User: The target is a RelE/StbE family mRNA interferase toxin from Lactobacillus crispatus.

Target sequence: MKRRELRYEEACKKDLKFLSKVDRTIITDVKAAVDILLDYELLPDEYKDHPLQRLYSGYNDFHVRDPEKGEKPDDKNDVVIYKLQNSGKKLLLVRVGSHLKLFHDQYSSK

Starting antibody Fv, numbered sequentially along each chain: VH: QVQLKESGPGLVAPSQSLSITCTVSGFPLTFYAVNWIRQPPGKGLEWLGMIQGSRQTEYNSALKSRLSITKDNSKSQVFLKMNSLQTDDTARYYCARGYTPKLSYRRLAYWGQGTLVTVSA VL: DIQMTQTTSSLSASLGDRVTISCRASHDISNYLNWYQQKPDGTLKLLIYYTSNLQSGVPSRFSGSGSGTDYSLTISNLEQEDVATYFCQQGSSYPLTFGGGTKLEIK

Structure prediction before any mutation:
Amino acid sequence: MKRRELRYEEACKKDLKFLSKVDRTIITDVKAAVDILLDYELLPDEYKDHPLQRLYSGYNDFHVRDPEKGEKPDDKNDVVIYKLQNSGKKLLLVRVGSHLKLFHDQYSSK
Amino acid sequence: QVQLKESGPGLVAPSQSLSITCTVSGFPLTFYAVNWIRQPPGKGLEWLGMIQGSRQTEYNSALKSRLSITKDNSKSQVFLKMNSLQTDDTARYYCARGYTPKLSYRRLAYWGQGTLVTVSA
Amino acid sequence: DIQMTQTTSSLSASLGDRVTISCRASHDISNYLNWYQQKPDGTLKLLIYYTSNLQSGVPSRFSGSGSGTDYSLTISNLEQEDVATYFCQQGSSYPLTFGGGTKLEIK
Repeated sequence: MKRRELRYEEACKKDLKFLSKVDRTIITDVKAAVDILLDYELLPDEYKDHPLQRLYSGYNDFHVRDPEKGEKPDDKNDVVIYKLQNSGKKLLLVRVGSHLKLFHDQYSSK
Repeated sequence: QVQLKESGPGLVAPSQSLSITCTVSGFPLTFYAVNWIRQPPGKGLEWLGMIQGSRQTEYNSALKSRLSITKDNSKSQVFLKMNSLQTDDTARYYCARGYTPKLSYRRLAYWGQGTLVTVSA
Repeated sequence: DIQMTQTTSSLSASLGDRVTISCRASHDISNYLNWYQQKPDGTLKLLIYYTSNLQSGVPSRFSGSGSGTDYSLTISNLEQEDVATYFCQQGSSYPLTFGGGTKLEIK
């Protein structure tokens, strides 16, 4: 499979800039996962990559951080929202942030 | 079944270069980061750097000018090169992997046994 | 860089004792603190990750605690196999850094 072309939405660029000020390691974690997805069809299962439904059908999300002990899965882990375009030849990064910040009833996960 | 094993030269003269190979099995280097750590005799542990599945590298800034970490995914091998060796580079060198492909907690869950490198005239 | 300090370099205790090994970070590491055991032959094993989580396969007599800059490893009911050197390591930022180690001996 050929390496996909990477694109960022402006909102994602702002998200990454904000997160790098709060947690400098998040950029490394996001890049590691994105680089896998640029070269391969699937992420390792630990990322819990899955399609979104309802209003945002056609998008996927995956998790770059594990929840802390005692946290609910959707409280504070950092999530990447993306979309594949041009039959999977382009990878568009849409948002990065905490599950709660990104999912104010706008996206759903299975 | 996850295994890492270091192979190095044993003895190296000052001012020469060190090359160590970490051979891995039970996991693909395409997804997992591999870290390098050293321990001088009778002293503590020093993280040297890592190479990620993407080949992105992080280096200890104190050693960055002398270090190069590369890999061959098809051979399941990670390579540490260090230039301009001095006697205080004498140490046991380890390679190590995290628990999952994620970099969460930056825990080092799997270790090789280490290989001793002595830098002496 | 975040410096990790283990002020006790060696410690002697009896079988069955409870021992506590301290670790201090130069900066808040937000519980990104891991503990390792190094046996006399040089082999390393992860014991505790993220301050208090027991790594799979590690006996429950090992426990960890702390927050901010101050962390500790506790070994209860000390056994002969616990003769080792114990290292803390921060995972909050690169470079990863370790404490100087605490050598545990049985008297």

Every structure and binding outcome here comes from computation rather than experiment.

Rate heavy proline 101 to tyrosine for its effect on binding.

Reply: Harmful, the predictions say. In CDR-H3, heavy Pro101 rests against target Pro44 and Glu46. With tyrosine, the antibody cannot be placed reliably, so crowding or a changed loop shape is only a guess. The starting design remains the baseline.

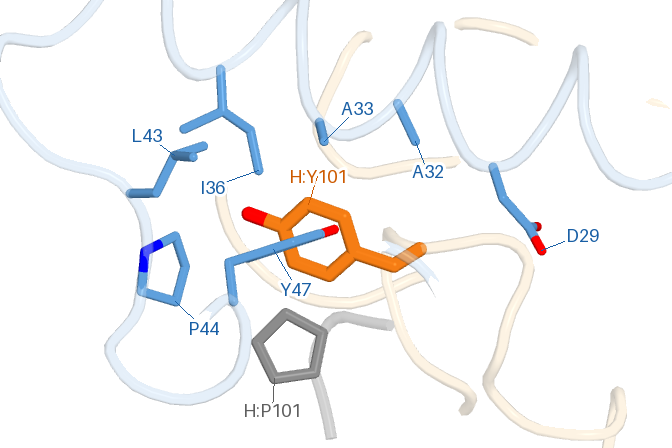
Heavy proline 101 to tyrosine is overlaid on the earlier pose, with the old side chain gray, the new one orange and target residues, including Pro44 and Tyr47, blue. The close-ups each come from a single predicted structure, whose polar contacts are dashed; the text counts only contacts that most of the models share.

User: Would light serine 92 to glutamate bind any differently from the baseline?

Reply: Yes, more weakly, as modelled. Light Ser92 in CDR-L3 only grazes target Thr25, and the variant has no dependable binding pose. So faint a contact does not explain the loss. Serine stays.

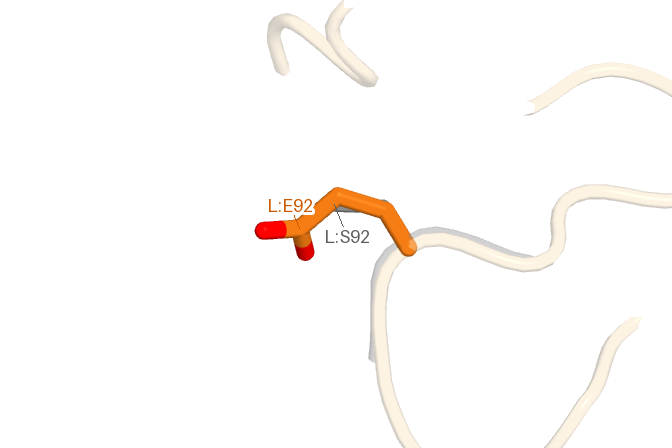
Light serine 92 to glutamate is overlaid on the earlier pose, with no target residue near enough to draw.

User: Does heavy lysine 102 to valine tend to improve or spoil binding?

Reply: It is predicted to spoil it. Heavy Lys102 in CDR-H3 hydrogen-bonds to the backbone of target Glu46 and His63, lies against Glu46, Tyr47 and Val64, and forms a salt bridge with Asp66. Valine yields no trustworthy pose, plausibly because it lacks both the reach and the charged tip. Lysine stays.

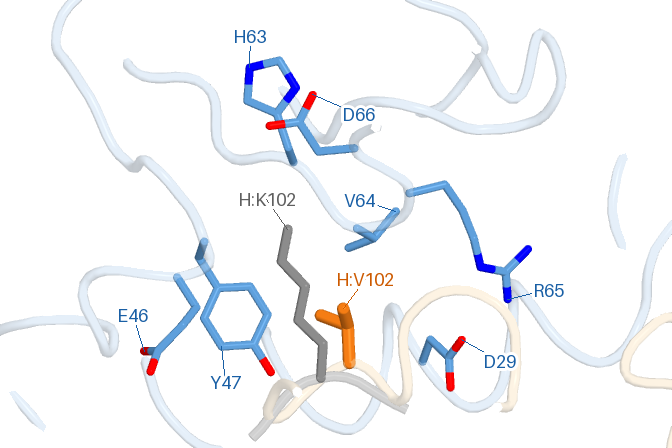
Heavy lysine 102 to valine appears with target Glu46, Tyr47, His63 and Asp66.

User: Is binding gained or reduced with heavy lysine 102 to glutamate?

Reply: Reduced, by prediction, so the baseline holds. No reliable complex emerges. A negative side chain would probably repel target Asp66, and it cannot donate lysine's hydrogen bonds to the target backbone.

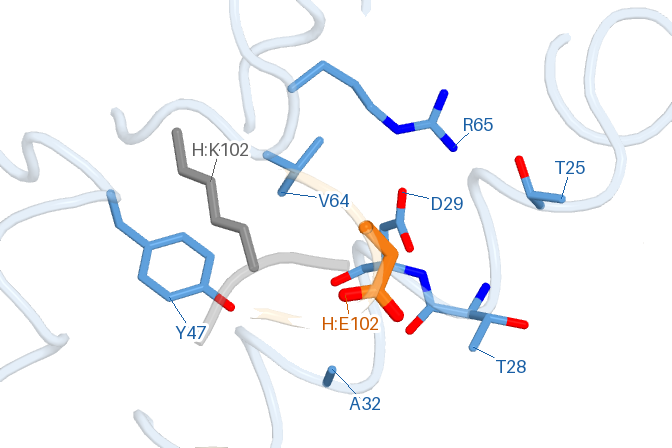
Heavy lysine 102 to glutamate is overlaid on the earlier pose near target Asp29, Tyr47 and Arg65.

User: Describe how heavy lysine 102 to serine with heavy tyrosine 105 to glutamate compares with the baseline.

Reply: It is expected to bind more weakly, and neither edit is kept. Its pose is uncertain. Heavy Tyr105, also in CDR-H3, only brushes target Asp66, Pro67 and Glu68. Losing the lysine may be enough to hurt, though adding glutamate beside acidic residues could contribute.

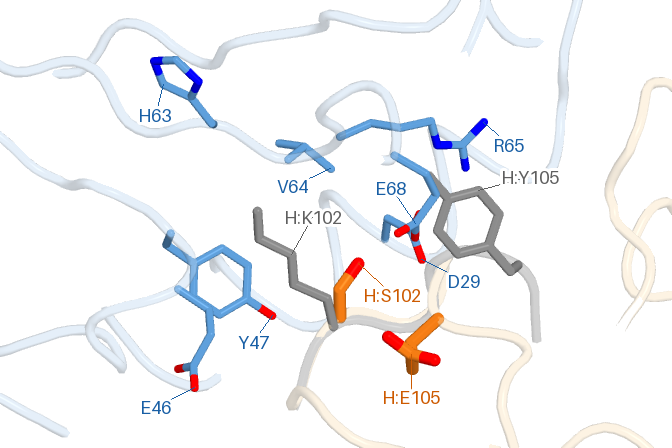
Heavy lysine 102 to serine and tyrosine 105 to glutamate appear with target Glu46, His63 and Glu68.

User: Rate heavy tyrosine 105 to alanine.

Reply: Beneficial, as predicted binding goes, and it becomes the baseline. Alanine settles against target Glu68, which tyrosine only skimmed. Heavy Arg107 gains a salt bridge to target Glu68, light Tyr32 hydrogen-bonds to target Glu71, and light Asn53 meets target Lys69, while heavy Thr100 eases off target Glu46. Removing the ring may let this target loop approach both chains.

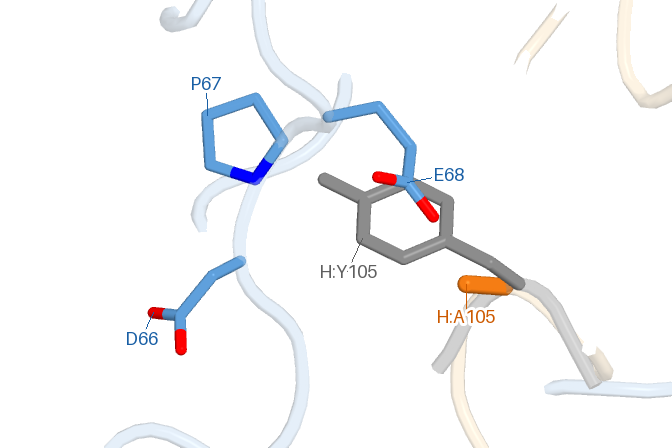
Heavy tyrosine 105 to alanine appears beside target Asp66, Pro67 and Glu68.

User: Would heavy glutamine 56 to tryptophan bind any differently?

Reply: Yes, more strongly in the model, and the edit is carried forward. In CDR-H2, glutamine touches and hydrogen-bonds to target Lys31. Tryptophan instead covers Thr28, Ala32 and Asp35, suggesting that this helix face suits a broad ring. Heavy Ser54 shifts from target Asp35 to Asp39 and Tyr40. The gain comes despite heavy Arg55 nearing the likewise positive target Arg3, and heavy Arg106 losing its packing against target Thr25.

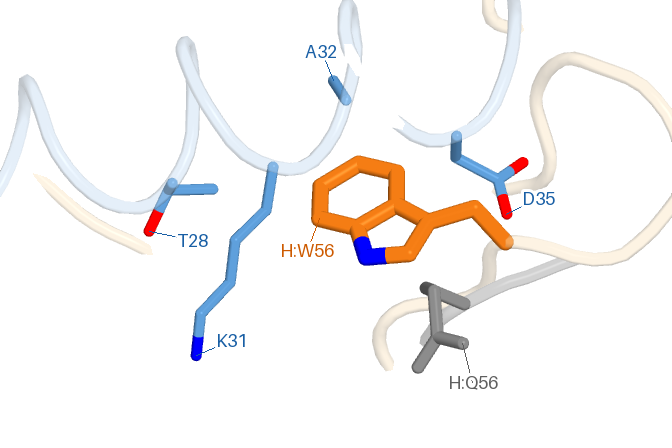
Heavy glutamine 56 to tryptophan appears with target Thr28, Lys31, Ala32 and Asp35.

User: Do heavy alanine 33 to glycine and heavy tryptophan 56 to glutamine together improve or spoil binding?

Reply: They spoil predicted binding badly, and both are dropped. Glutamine touches target Lys31 and hydrogen-bonds to Asp35, but the ring's coverage of Thr28 and Ala32 goes, as do the contacts of heavy Ser54 with target Asp39 and Tyr40. Undoing the previous gain probably explains part of the loss. Heavy position 33 in CDR-H1 has no consistent target contact either way, though glycine might loosen its loop.

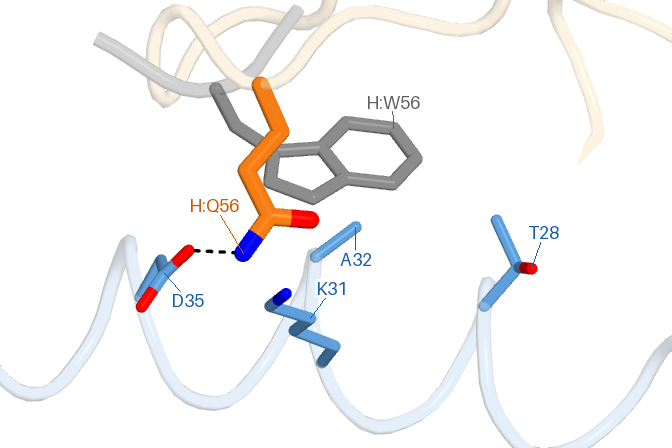
Heavy tryptophan 56 to glutamine appears with target Thr28, Lys31, Ala32 and Asp35.

User: Is binding gained or reduced with heavy phenylalanine 31 to isoleucine?

Reply: Greatly reduced, as computed. Heavy Phe31 in CDR-H1 spans target Ile36, Tyr40 and Pro44. Isoleucine keeps Ile36 and Pro44 but misses Tyr40. Both side chains are hydrophobic, so the ring's shape and reach seem to matter. Phenylalanine stays.

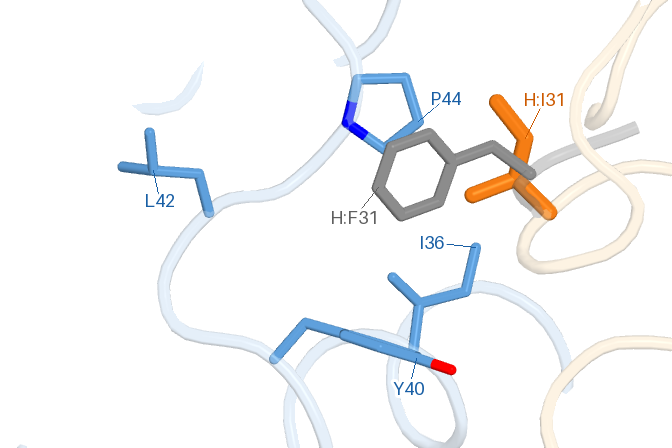
Heavy phenylalanine 31 to isoleucine appears with target Ile36, Tyr40 and Pro44.

User: Describe how heavy glutamine 52 to serine with light asparagine 53 to serine compares with the baseline.

Reply: It is predicted to bind far more weakly and is set aside. In CDR-H2, heavy position 52 loses its glancing contacts with target Ala32, Asp35 and Ile36. In CDR-L2, light Asn53 lies against target Lys69 and hydrogen-bonds to its backbone, whereas serine hardly reaches it. Heavy Ser54 also slips from target Asp39 and Tyr40 toward Asp35. Either shortened side chain could contribute.

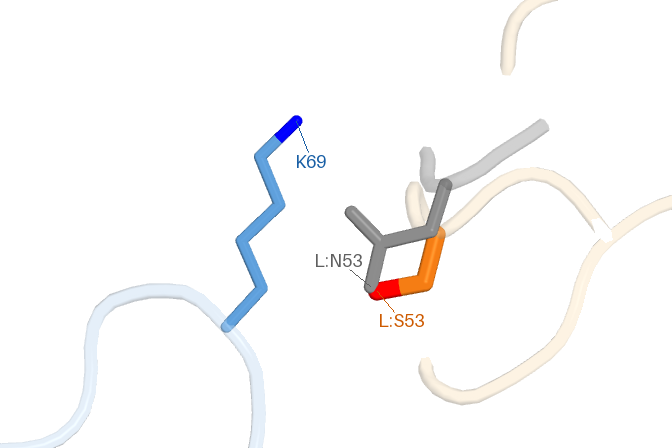
Light asparagine 53 to serine appears beside target Lys69.

User: Rate heavy threonine 100 to valine with heavy arginine 106 to leucine.

Reply: Very harmful, by prediction, so neither CDR-H3 edit survives. Heavy Arg106, although near the positive target Arg65, forms a salt bridge with target Asp29 and hydrogen-bonds to the backbone of Thr25. Leucine makes no lasting contact. Valine fits closer to target Glu46 than threonine does, and the backbone of heavy Leu103 gains a hydrogen bond to target Asp29. Losing arginine's polar contacts is a plausible cause, but that edit is not isolated.

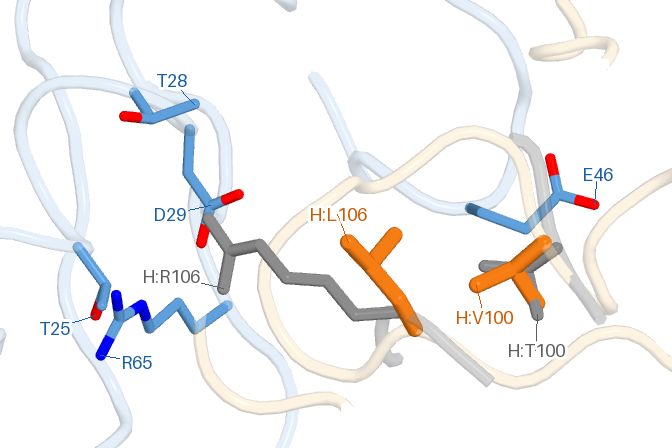
Heavy threonine 100 to valine and arginine 106 to leucine appear with target Thr25, Asp29 and Glu46.

User: Would heavy phenylalanine 31 to tryptophan with heavy lysine 102 to arginine bind any differently?

Reply: Yes, much more weakly, as modelled, and the baseline stands. Tryptophan retains target Pro44 but loses Ile36 and Tyr40. Arginine preserves lysine's hydrogen bonds and salt bridge, yet leans on target Arg65 instead of Val64, and heavy Leu103 leaves target Ala32. Larger side chains may fit poorly despite similar chemistry, though the effects cannot be separated.

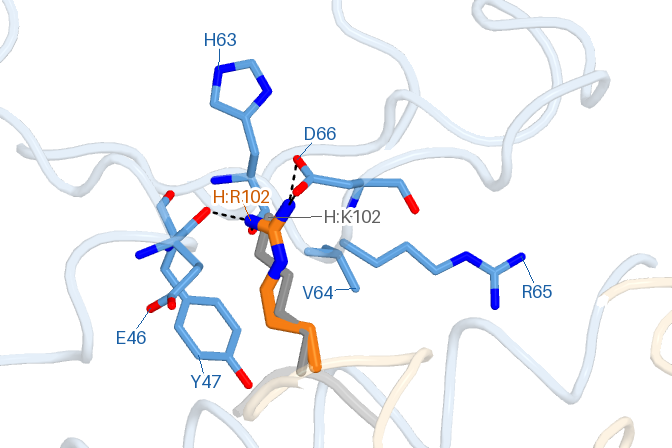
Heavy lysine 102 to arginine appears with target Glu46, Val64, Arg65 and Asp66.

User: Do light asparagine 53 to arginine and light tyrosine 94 to serine improve or spoil binding?

Reply: They seem to do neither in the predictions, and are not adopted. Arginine trades target Lys69 for salt bridges with Glu68 and Glu71, while serine in CDR-L3 gives up tyrosine's contact with target Thr28. Light Tyr32 gains a hydrogen bond to target Asp23, but heavy Lys102 loses target Val64 and heavy Arg106 loses its salt bridge to target Asp29. The gains and losses may cancel.

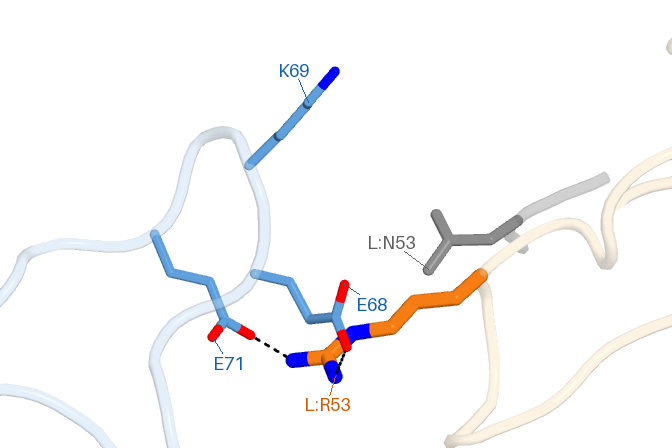
Light asparagine 53 to arginine appears with target Glu68, Lys69 and Glu71.

User: Is binding gained or reduced with heavy serine 54 to valine?

Reply: Neither; computed binding is about the same, so serine stays. This CDR-H2 serine hydrogen-bonds to target Asp39 and touches Tyr40. Valine nestles against both, perhaps making up for the missing hydrogen bond.

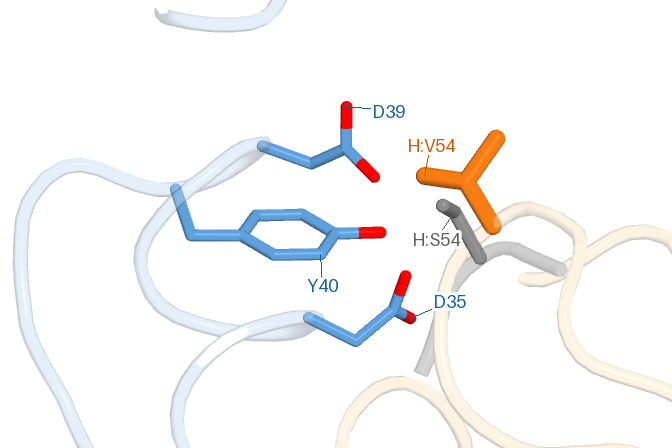
Heavy serine 54 to valine appears with target Asp35, Asp39 and Tyr40.

User: Describe how light asparagine 53 to serine alone compares with the baseline.

Reply: It is expected to bind more weakly, so asparagine stays. The shorter serine loses the backbone hydrogen bond and close contact with target Lys69, and heavy Leu103 parts from target Ala32. The loss is smaller than when heavy glutamine 52 to serine accompanies it, suggesting that both edits hurt in that step.

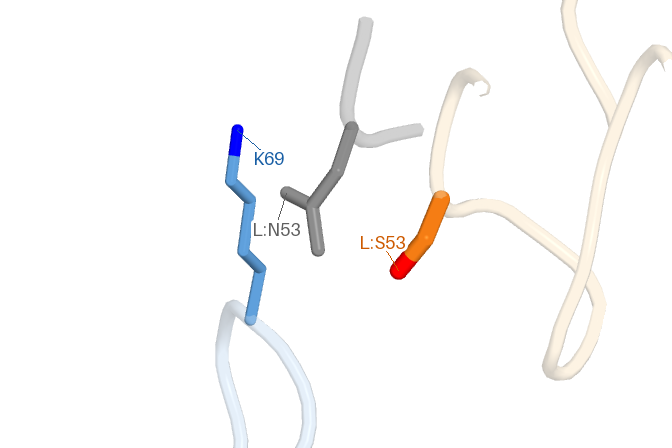
Light asparagine 53 to serine is shown with target Lys69.

User: Rate heavy tryptophan 56 to tyrosine with light tyrosine 50 to phenylalanine.

Reply: Beneficial, the model indicates, and both join the baseline. Heavy Tyr56 keeps target Ala32 and Asp35, exchanges Thr28 for Lys31, and hydrogen-bonds through its own backbone to Asp35. Light Phe50 in CDR-L2 meets target Glu68 and Glu71 as tyrosine did, so that hydroxyl looks dispensable. Heavy Arg106 gains a hydrogen bond to target Thr28, while heavy Phe31 loses target Tyr40. Neither edit can take sole credit.

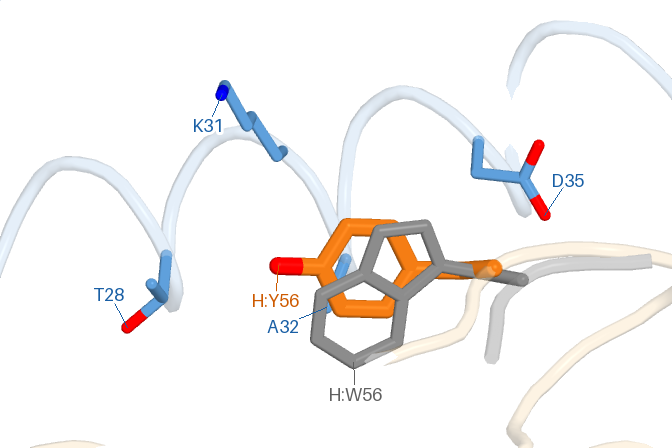
Heavy tryptophan 56 to tyrosine appears with target Thr28, Lys31, Ala32 and Asp35.

User: Would light tyrosine 32 to lysine bind any differently?

Reply: No, essentially no differently by prediction, and tyrosine stays. In CDR-L1, light Tyr32 hydrogen-bonds to target Glu71 and rests against Lys76. Lysine loses both and approaches the positive target Arg65, while heavy Ser54 loses its packing against target Asp39. The contacts do not explain why this is tolerated.

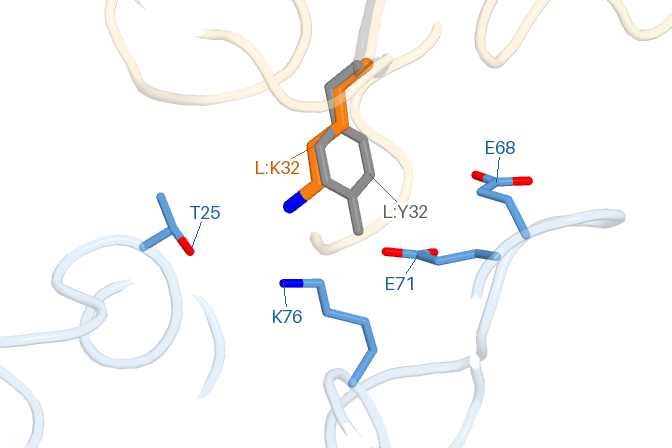
Light tyrosine 32 to lysine appears with target Glu68, Glu71 and Lys76.

User: Does heavy lysine 102 to asparagine improve or spoil binding?

Reply: It is predicted to spoil it severely, and is discarded. Asparagine touches target Tyr47 and hydrogen-bonds to Asp66, but loses the salt bridge and the backbone bonds to Glu46 and His63, probably because it is short and neutral. Hydrogen bonds from heavy Asn73 to target Tyr40 and from heavy Arg106 to target Thr28 also disappear.

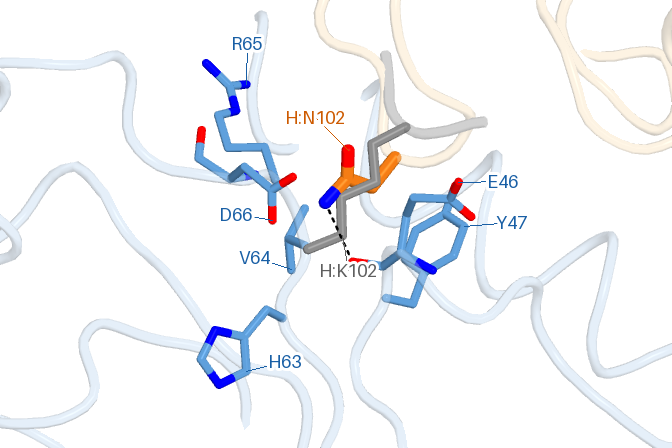
Heavy lysine 102 to asparagine appears with target Glu46, Tyr47, His63 and Asp66.

User: Which design is best overall?

Reply: The one carrying heavy tyrosine 105 to alanine, heavy glutamine 56 to tyrosine and light tyrosine 50 to phenylalanine. Its predicted binding is far better than the start's, and its interface is modelled with confidence.

Final sequence: VH: QVQLKESGPGLVAPSQSLSITCTVSGFPLTFYAVNWIRQPPGKGLEWLGMIQGSRYTEYNSALKSRLSITKDNSKSQVFLKMNSLQTDDTARYYCARGYTPKLSARRLAYWGQGTLVTVSA VL: DIQMTQTTSSLSASLGDRVTISCRASHDISNYLNWYQQKPDGTLKLLIYFTSNLQSGVPSRFSGSGSGTDYSLTISNLEQEDVATYFCQQGSSYPLTFGGGTKLEIK

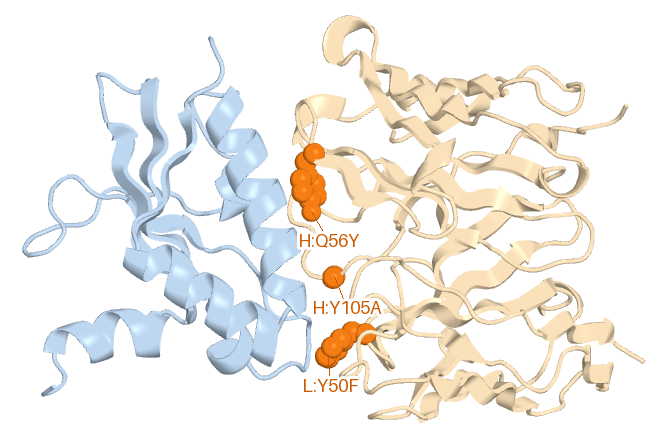
The whole complex shows the target in pale blue and the binder in pale orange, with side chains that differ from the start as orange spheres.

User: What does this target want from a binder?

Reply: The predictions favor lysine at heavy 102, whose long, positive side chain reaches target Asp66 and the backbone of Glu46 and His63. They favor phenylalanine at heavy 31 against target Ile36 and Pro44, proline at heavy 101, and an aromatic ring at heavy 56 over target Ala32 and Asp35. Near target Glu68 to Glu71, they prefer a small alanine at heavy 105 and asparagine over serine at light 53, and accept phenylalanine at light 50. Heavy Arg106 facing target Asp29 also looks valuable, though that evidence comes from paired edits.

They disfavor replacing heavy Lys102 with shorter or acidic residues, reshaping heavy Phe31, and placing glutamate at light 92. Heavy 54 and light 32 appear more forgiving, accepting valine and lysine respectively with little predicted change.